The starting design is a nanobody modelled against a MobA-like NTP transferase domain-containing protein from Eubacteriales. All structures and binding effects described here come from computation rather than experiment.

Target: MEKIVLILLAAGDSRRFNGNKLLHLFDGKPMYRYLVDEIGKLPETLFEKKIVVTQYQEIMDALGEEGYLVVENHESELGISHSIELGIRAAEAWGDCGFCFAVCDQPYLKGETVRTLVDGFLRSGKGIGCLSCQGELGNPAVFSNRYREELLALEGDVGGRRIIRRHPDDLFLCEVEDGRELVDVDVKKG

Starting nanobody: QVQLVESGGGLVQAGGSLRLSCAASGRTSSLPTMGWFRQAPGKEREIVGAISRSGGRTYYADSVRGRVTISRDYAQNTVYLQMNSLKPEDTAVYYCAALVIAIRLSQLQPNFVFYWGQGTQVTVSS

Residues are numbered sequentially along each chain, not by an antibody scheme. The nanobody's CDR3 loop lies along the target strand from Leu69 to Glu72, forming backbone hydrogen bonds, and rests against the helix bearing Arg89, Ala90, Ala93 and Trp94. CDR2 also reaches the target. Each candidate is compared with the parent sequence, the best design so far. Substitutions are always in the nanobody.

## Candidate 1

Q: What happens on changing arginine 57 to serine and isoleucine 103 to valine? Arg57, in CDR2, bonds to target Gln57 and Glu72, while Ile103, in CDR3, lies against target Leu69.

A: The candidate is expected to be a weaker binder. It has no reliable pose, and either shortened side chain could be responsible.

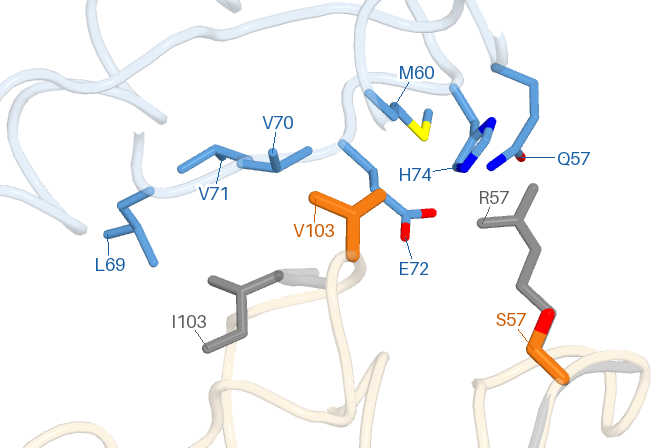
Isoleucine 103 to valine and arginine 57 to serine, overlaid on the parent's pose near target Gln57, Leu69 and Glu72, with old side chains gray, new ones orange and target residues blue. The close-ups each come from a single predicted structure, whose polar contacts are dashed; some don't hold up in repeat predictions, and the text doesn't count them.

## Candidate 2

Q: What about isoleucine 103 to leucine, arginine 104 to threonine and phenylalanine 112 to glutamate? These CDR3 residues touch target Leu69, Glu65 and Val70, and the Leu69–Ala93–Trp94 patch, respectively.

A: It is far less likely to bind, by the model, and no dependable pose emerges. A charge on that hydrophobic patch is one plausible cause.

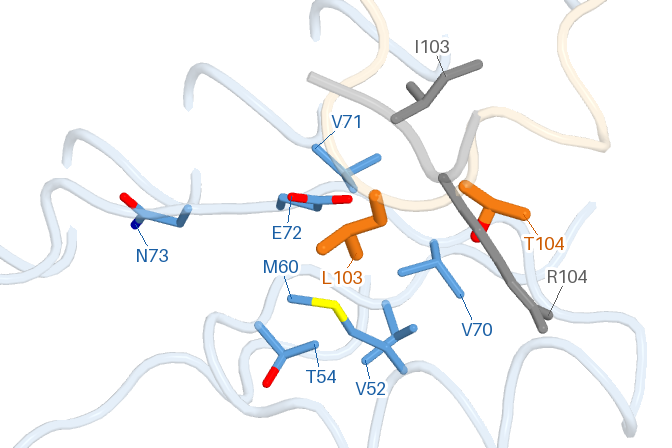
Arginine 104 to threonine and isoleucine 103 to leucine, overlaid on the parent's pose near target Val70 and Glu72.

## Candidate 3

Q: How does CDR3 take isoleucine 101 to leucine, isoleucine 103 to arginine and glutamine 107 to arginine? Ile101 touches target Arg89 and Ala90, the other two touch Leu69, and Gln107 also hydrogen-bonds to the backbone of Tyr68 and Val70.

A: The set is predicted to destabilize the complex greatly. The pose is uncertain, but two charges may sit poorly beside nonpolar Leu69.

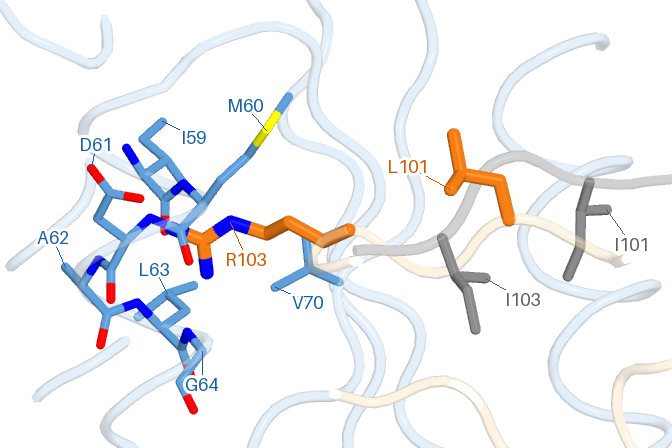
Isoleucine 101 to leucine and isoleucine 103 to arginine, overlaid on the parent's pose near target Met60 and Val70.

## Candidate 4

Q: Neither Ser106 nor Phe114 in CDR3 has a steady target contact. What follows from serine 106 to arginine and phenylalanine 114 to histidine?

A: A much stronger binder is expected, and it becomes the parent sequence. Arg106 grazes target Glu65, and His114 grazes Arg89 and Glu92. Polar partners may suit these charged residues, though such light contacts hardly explain the gain.

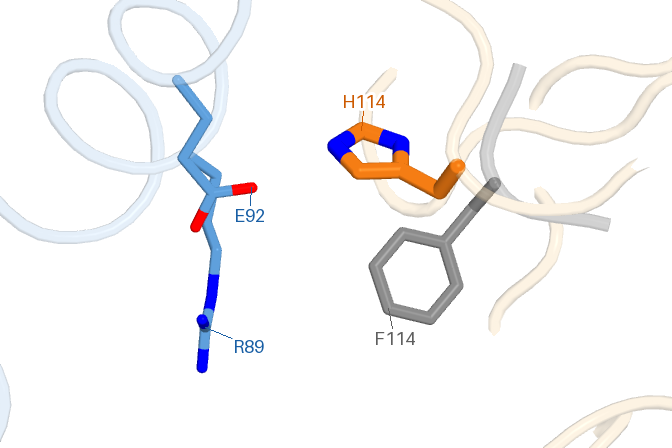
Phenylalanine 114 to histidine, beside target Arg89 and Glu92.

## Candidate 5

Q: What does phenylalanine 112 to methionine do, where the ring covers target Leu69, Ala93 and Trp94?

A: It is predicted to stabilize the complex and is carried forward. Met112 touches the same residues, so its flexible hydrophobic chain may simply fit them better.

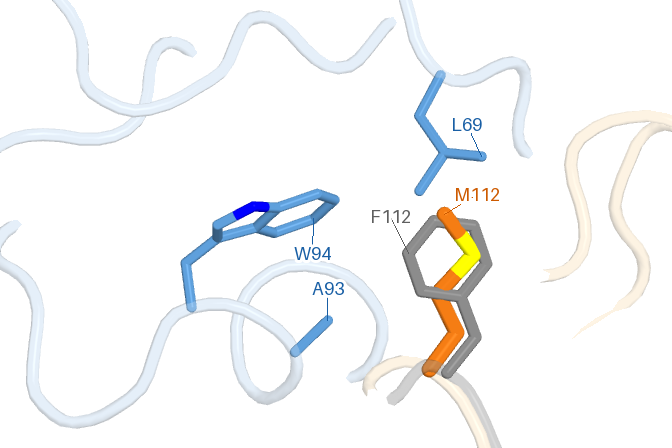
Phenylalanine 112 to methionine, beside target Leu69, Ala93 and Trp94.

## Candidate 6

Q: And arginine 57 to lysine with methionine 112 to glutamate? Arg57 now only brushes target Gln57 and Glu72, while Met112 covers the hydrophobic patch.

A: By the model, binding is much less likely. Lys57 forms a salt bridge with target Glu72, but Glu112 loses Trp94, and the nanobody's Ile103 and Arg104 lose Leu69 and Gly64, respectively. Partly burying a carboxylate is the likelier culprit, though it is not tested alone.

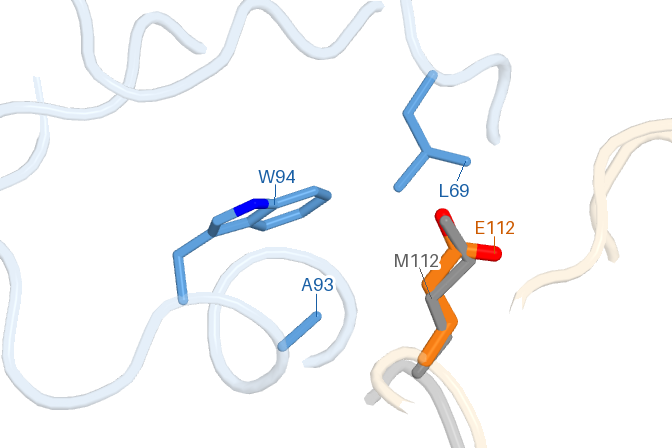
Methionine 112 to glutamate, beside target Leu69, Ala93 and Trp94.

## Candidate 7

Q: In the current parent, Arg106 forms a salt bridge with target Glu65. What comes of reverting arginine 106 to serine?

A: Predicted binding is about the same, and the parent stays. Ser106 makes no steady contact, so the bridge seems dispensable here, which points to His114 as the main source of candidate 4's gain.

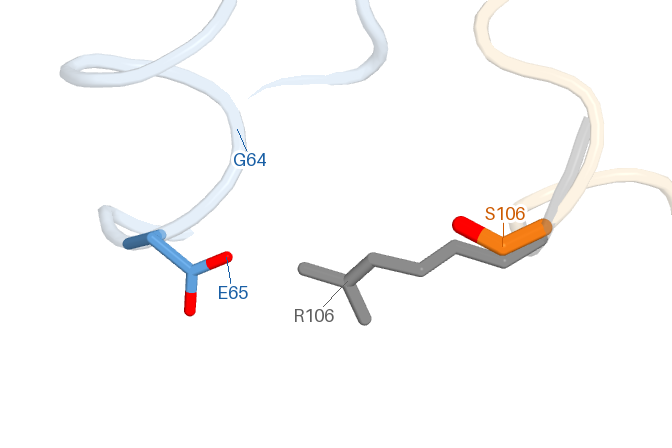
Arginine 106 to serine, near target Gly64 and Glu65.

## Candidate 8

Q: Asn111 in CDR3 hydrogen-bonds to the backbone of target Ala93. How does asparagine 111 to tyrosine fare?

A: The model makes it less likely to bind. Tyr111 leans on Ala93 and Trp94 but gives up the hydrogen bond, apparently a poor trade.

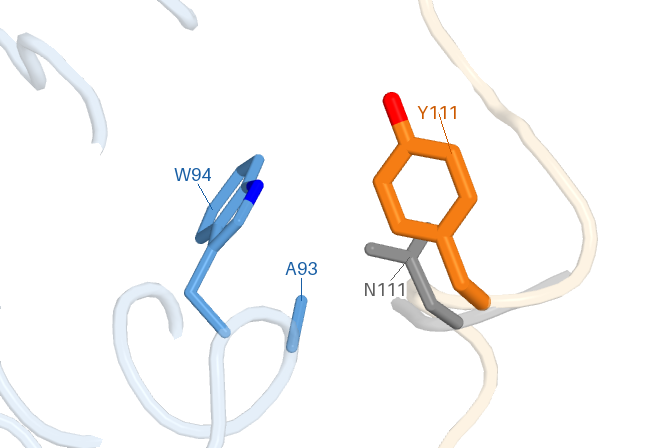
Asparagine 111 to tyrosine, beside target Ala93 and Trp94.

## Candidate 9

Q: What of alanine 102 to leucine with asparagine 111 to glutamine? Ala102 pairs its backbone with that of target Glu72, and Asn111 bonds to Ala93.

A: The complex is predicted to be about as stable, so neither is kept. Both bonds survive, probably because one needs only backbone and glutamine retains an amide. Leu102 adds contact with Glu72 to no evident benefit.

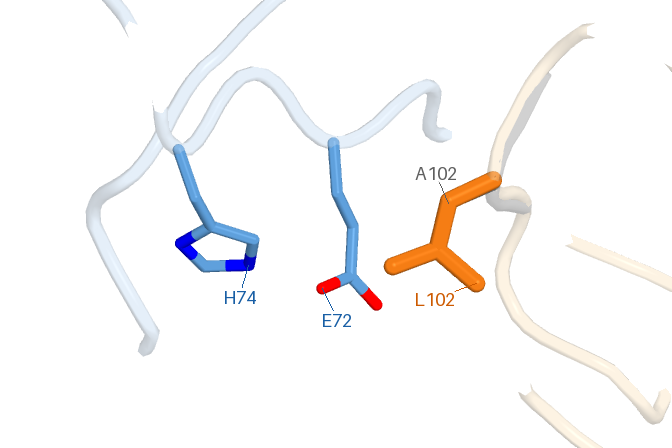
Alanine 102 to leucine, near target Glu72 and His74.

## Candidate 10

Q: Gln107 bonds to the backbone of target Tyr68 and Val70 and touches Leu69. What is the effect of glutamine 107 to tryptophan?

A: This is expected to give a weaker binder. Trp107 finds no steady contact, suggesting that the bulky ring cannot replace the amide. The nanobody's Arg104 shifts from target Gly64 and Glu65 to Met60 and Asp61.

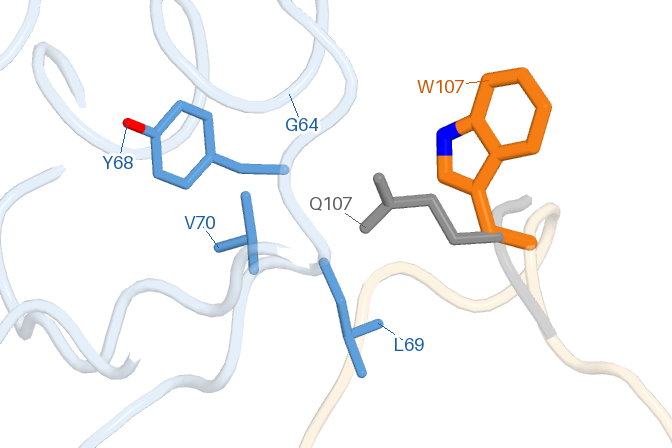
Glutamine 107 to tryptophan, near target Tyr68, Leu69 and Val70.

## Candidate 11

Q: How about isoleucine 101 to arginine, alanine 102 to serine and isoleucine 103 to arginine? Ile101 here touches target Val71, Leu86 and Ala90, Ala102 pairs with Glu72, and Ile103 meets Leu69.

A: Severe destabilization of the complex is predicted, with no trustworthy pose. The arginines probably clash with their largely nonpolar surroundings, though no single substitution can be blamed.

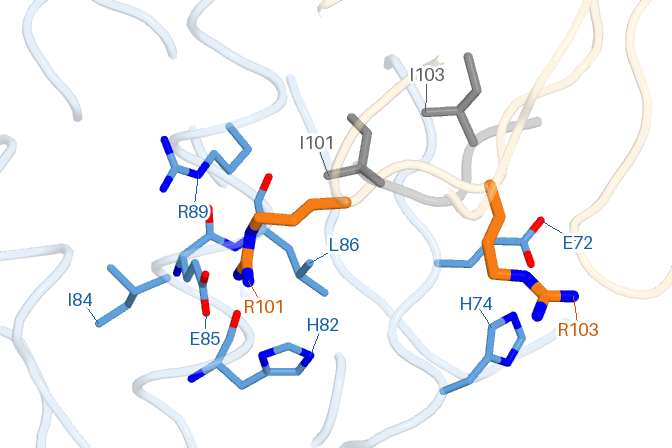
Isoleucines 101 and 103 to arginine, overlaid on the parent's pose near target Glu72, Leu86 and Arg89.

## Candidate 12

Q: What does glutamine 107 to methionine do, where the amide bonds to target Tyr68 and Val70?

A: The result is expected to be a far weaker binder. Met107 only skims Tyr68 and Leu69, and the nanobody's Arg104 loses its backbone bond to Val70. Methionine is similar in size, so the missing amide is the likely cause.

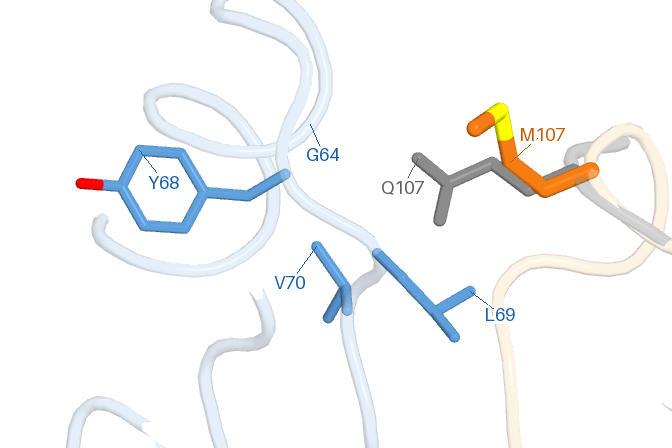
Glutamine 107 to methionine, near target Tyr68, Leu69 and Val70.

## Candidate 13

Q: What if glutamine 107 to leucine accompanies histidine 114 to tyrosine? Gln107 holds the target strand, and His114 now hydrogen-bonds to target Glu92 and the backbone of Arg89.

A: The candidate is much less likely to bind, by the model, and lacks a credible pose. Leucine cannot make glutamine's side-chain bonds, and tyrosine's share is unknown.

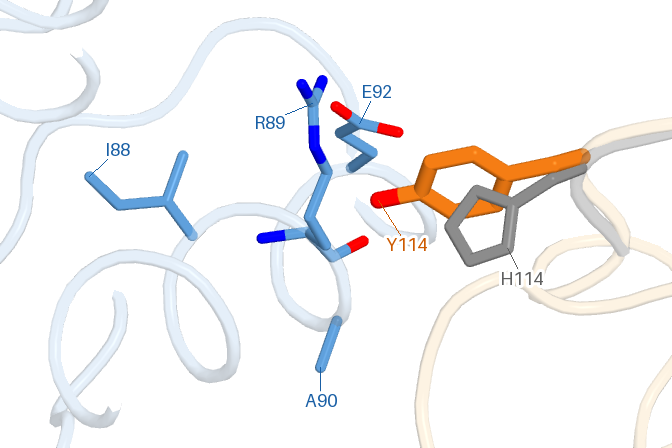
Histidine 114 to tyrosine, overlaid on the parent's pose near target Arg89 and Glu92.

## Candidate 14

Q: What results from serine 54 to arginine, glycine 55 to serine and arginine 104 to leucine? The first two, in CDR2, have no steady contacts. Arg104 engages target Gly64 and Val70 and forms a salt bridge with Glu65.

A: Together they are predicted to stabilize the complex, giving a new parent sequence. Arg54 rests on target His74 and hydrogen-bonds to it, while Ser55 stays free. Leu104 drops Gly64 and Glu65 but keeps the packing and backbone bond with Val70. Either the CDR2 contact or a nonpolar partner for Val70 could explain the gain.

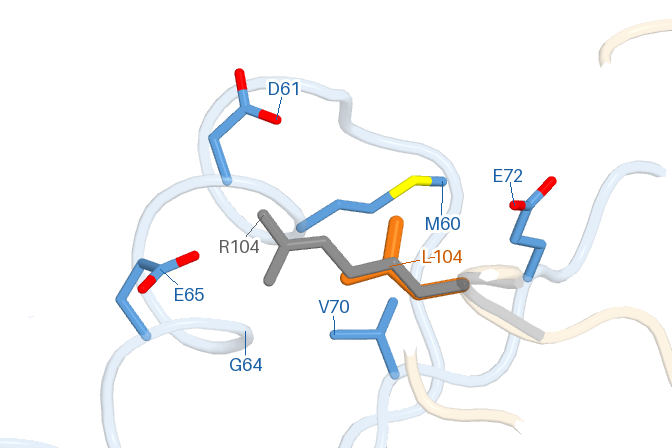
Arginine 104 to leucine, near target Gly64, Glu65 and Val70.

## Candidate 15

Q: How do alanine 102 to leucine, asparagine 111 to glutamine and methionine 112 to leucine combine? The old residues meet target Glu72, Ala93 and the hydrophobic patch, respectively.

A: An equally strong binder is expected, more or less, and the parent stands. The hydrogen bonds persist, Leu102 adds packing on Glu72, and Gln111 reaches Trp94. Leu112 loses Ala93, and the nanobody's Ile101 loses Arg89, so the changes may cancel.

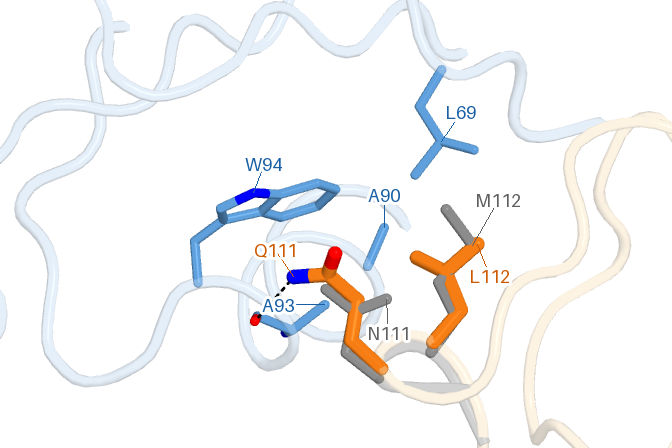
Methionine 112 to leucine and asparagine 111 to glutamine, beside target Leu69, Ala93 and Trp94.

## Candidate 16

Q: What happens with arginine 54 to glutamate, isoleucine 101 to phenylalanine and alanine 102 to glycine? The old residues meet target His74, Arg89 and Ala90, and Glu72, respectively.

A: The model rates binding as less likely. Glu54 touches His74 without the hydrogen bond, Phe101 adds Val71, and Gly102 keeps its backbone bond, but the nanobody's Ile103 loses Leu69. The lost bond or a shifted loop may be responsible.

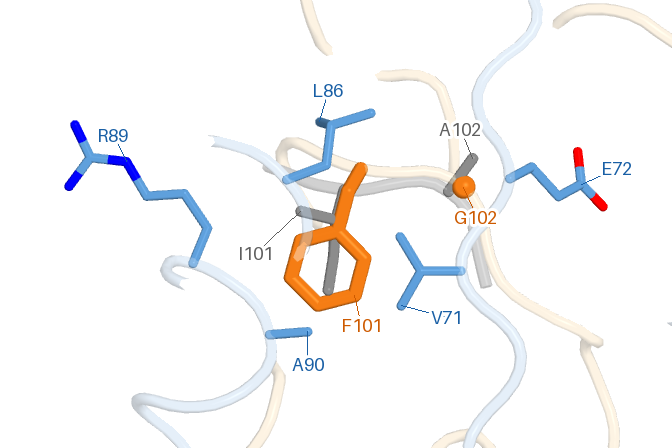
Isoleucine 101 to phenylalanine and alanine 102 to glycine, near target Val71, Glu72, Arg89 and Ala90.

## What this target wants

The best design is candidate 14, which carries Arg54, Ser55, Leu104, Arg106, Met112 and His114. It has a confidently modelled interface and is expected to be a much stronger binder than the start.

Final nanobody: QVQLVESGGGLVQAGGSLRLSCAASGRTSSLPTMGWFRQAPGKEREIVGAISRRSGRTYYADSVRGRVTISRDYAQNTVYLQMNSLKPEDTAVYYCAALVIAILLRQLQPNMVHYWGQGTQVTVSS

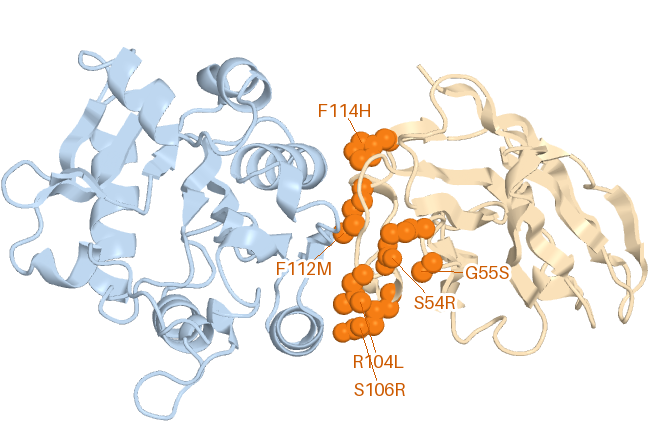
The final complex, with the target pale blue, the nanobody pale orange and the side chains that differ from the start as orange spheres.

The predictions favor a CDR3 that pairs its backbone at positions 102 and 104 with target Glu72 and Val70, secured by Gln107. They favor hydrophobic residues at 101 against the target helix, at 103 against Leu69, and at 112, where methionine outdoes phenylalanine, over Leu69, Ala93 and Trp94. Around this core they prefer an amide at 111 for target Ala93 and histidine at 114 for Glu92. Arg54 and Leu104 are supported only as part of a group, and the salt bridge from Arg106 appears optional.

They disfavor replacing Gln107 or putting tyrosine at 111. Every candidate with a charge at 101, 103 or 112 also fares far worse, although each carries other substitutions too.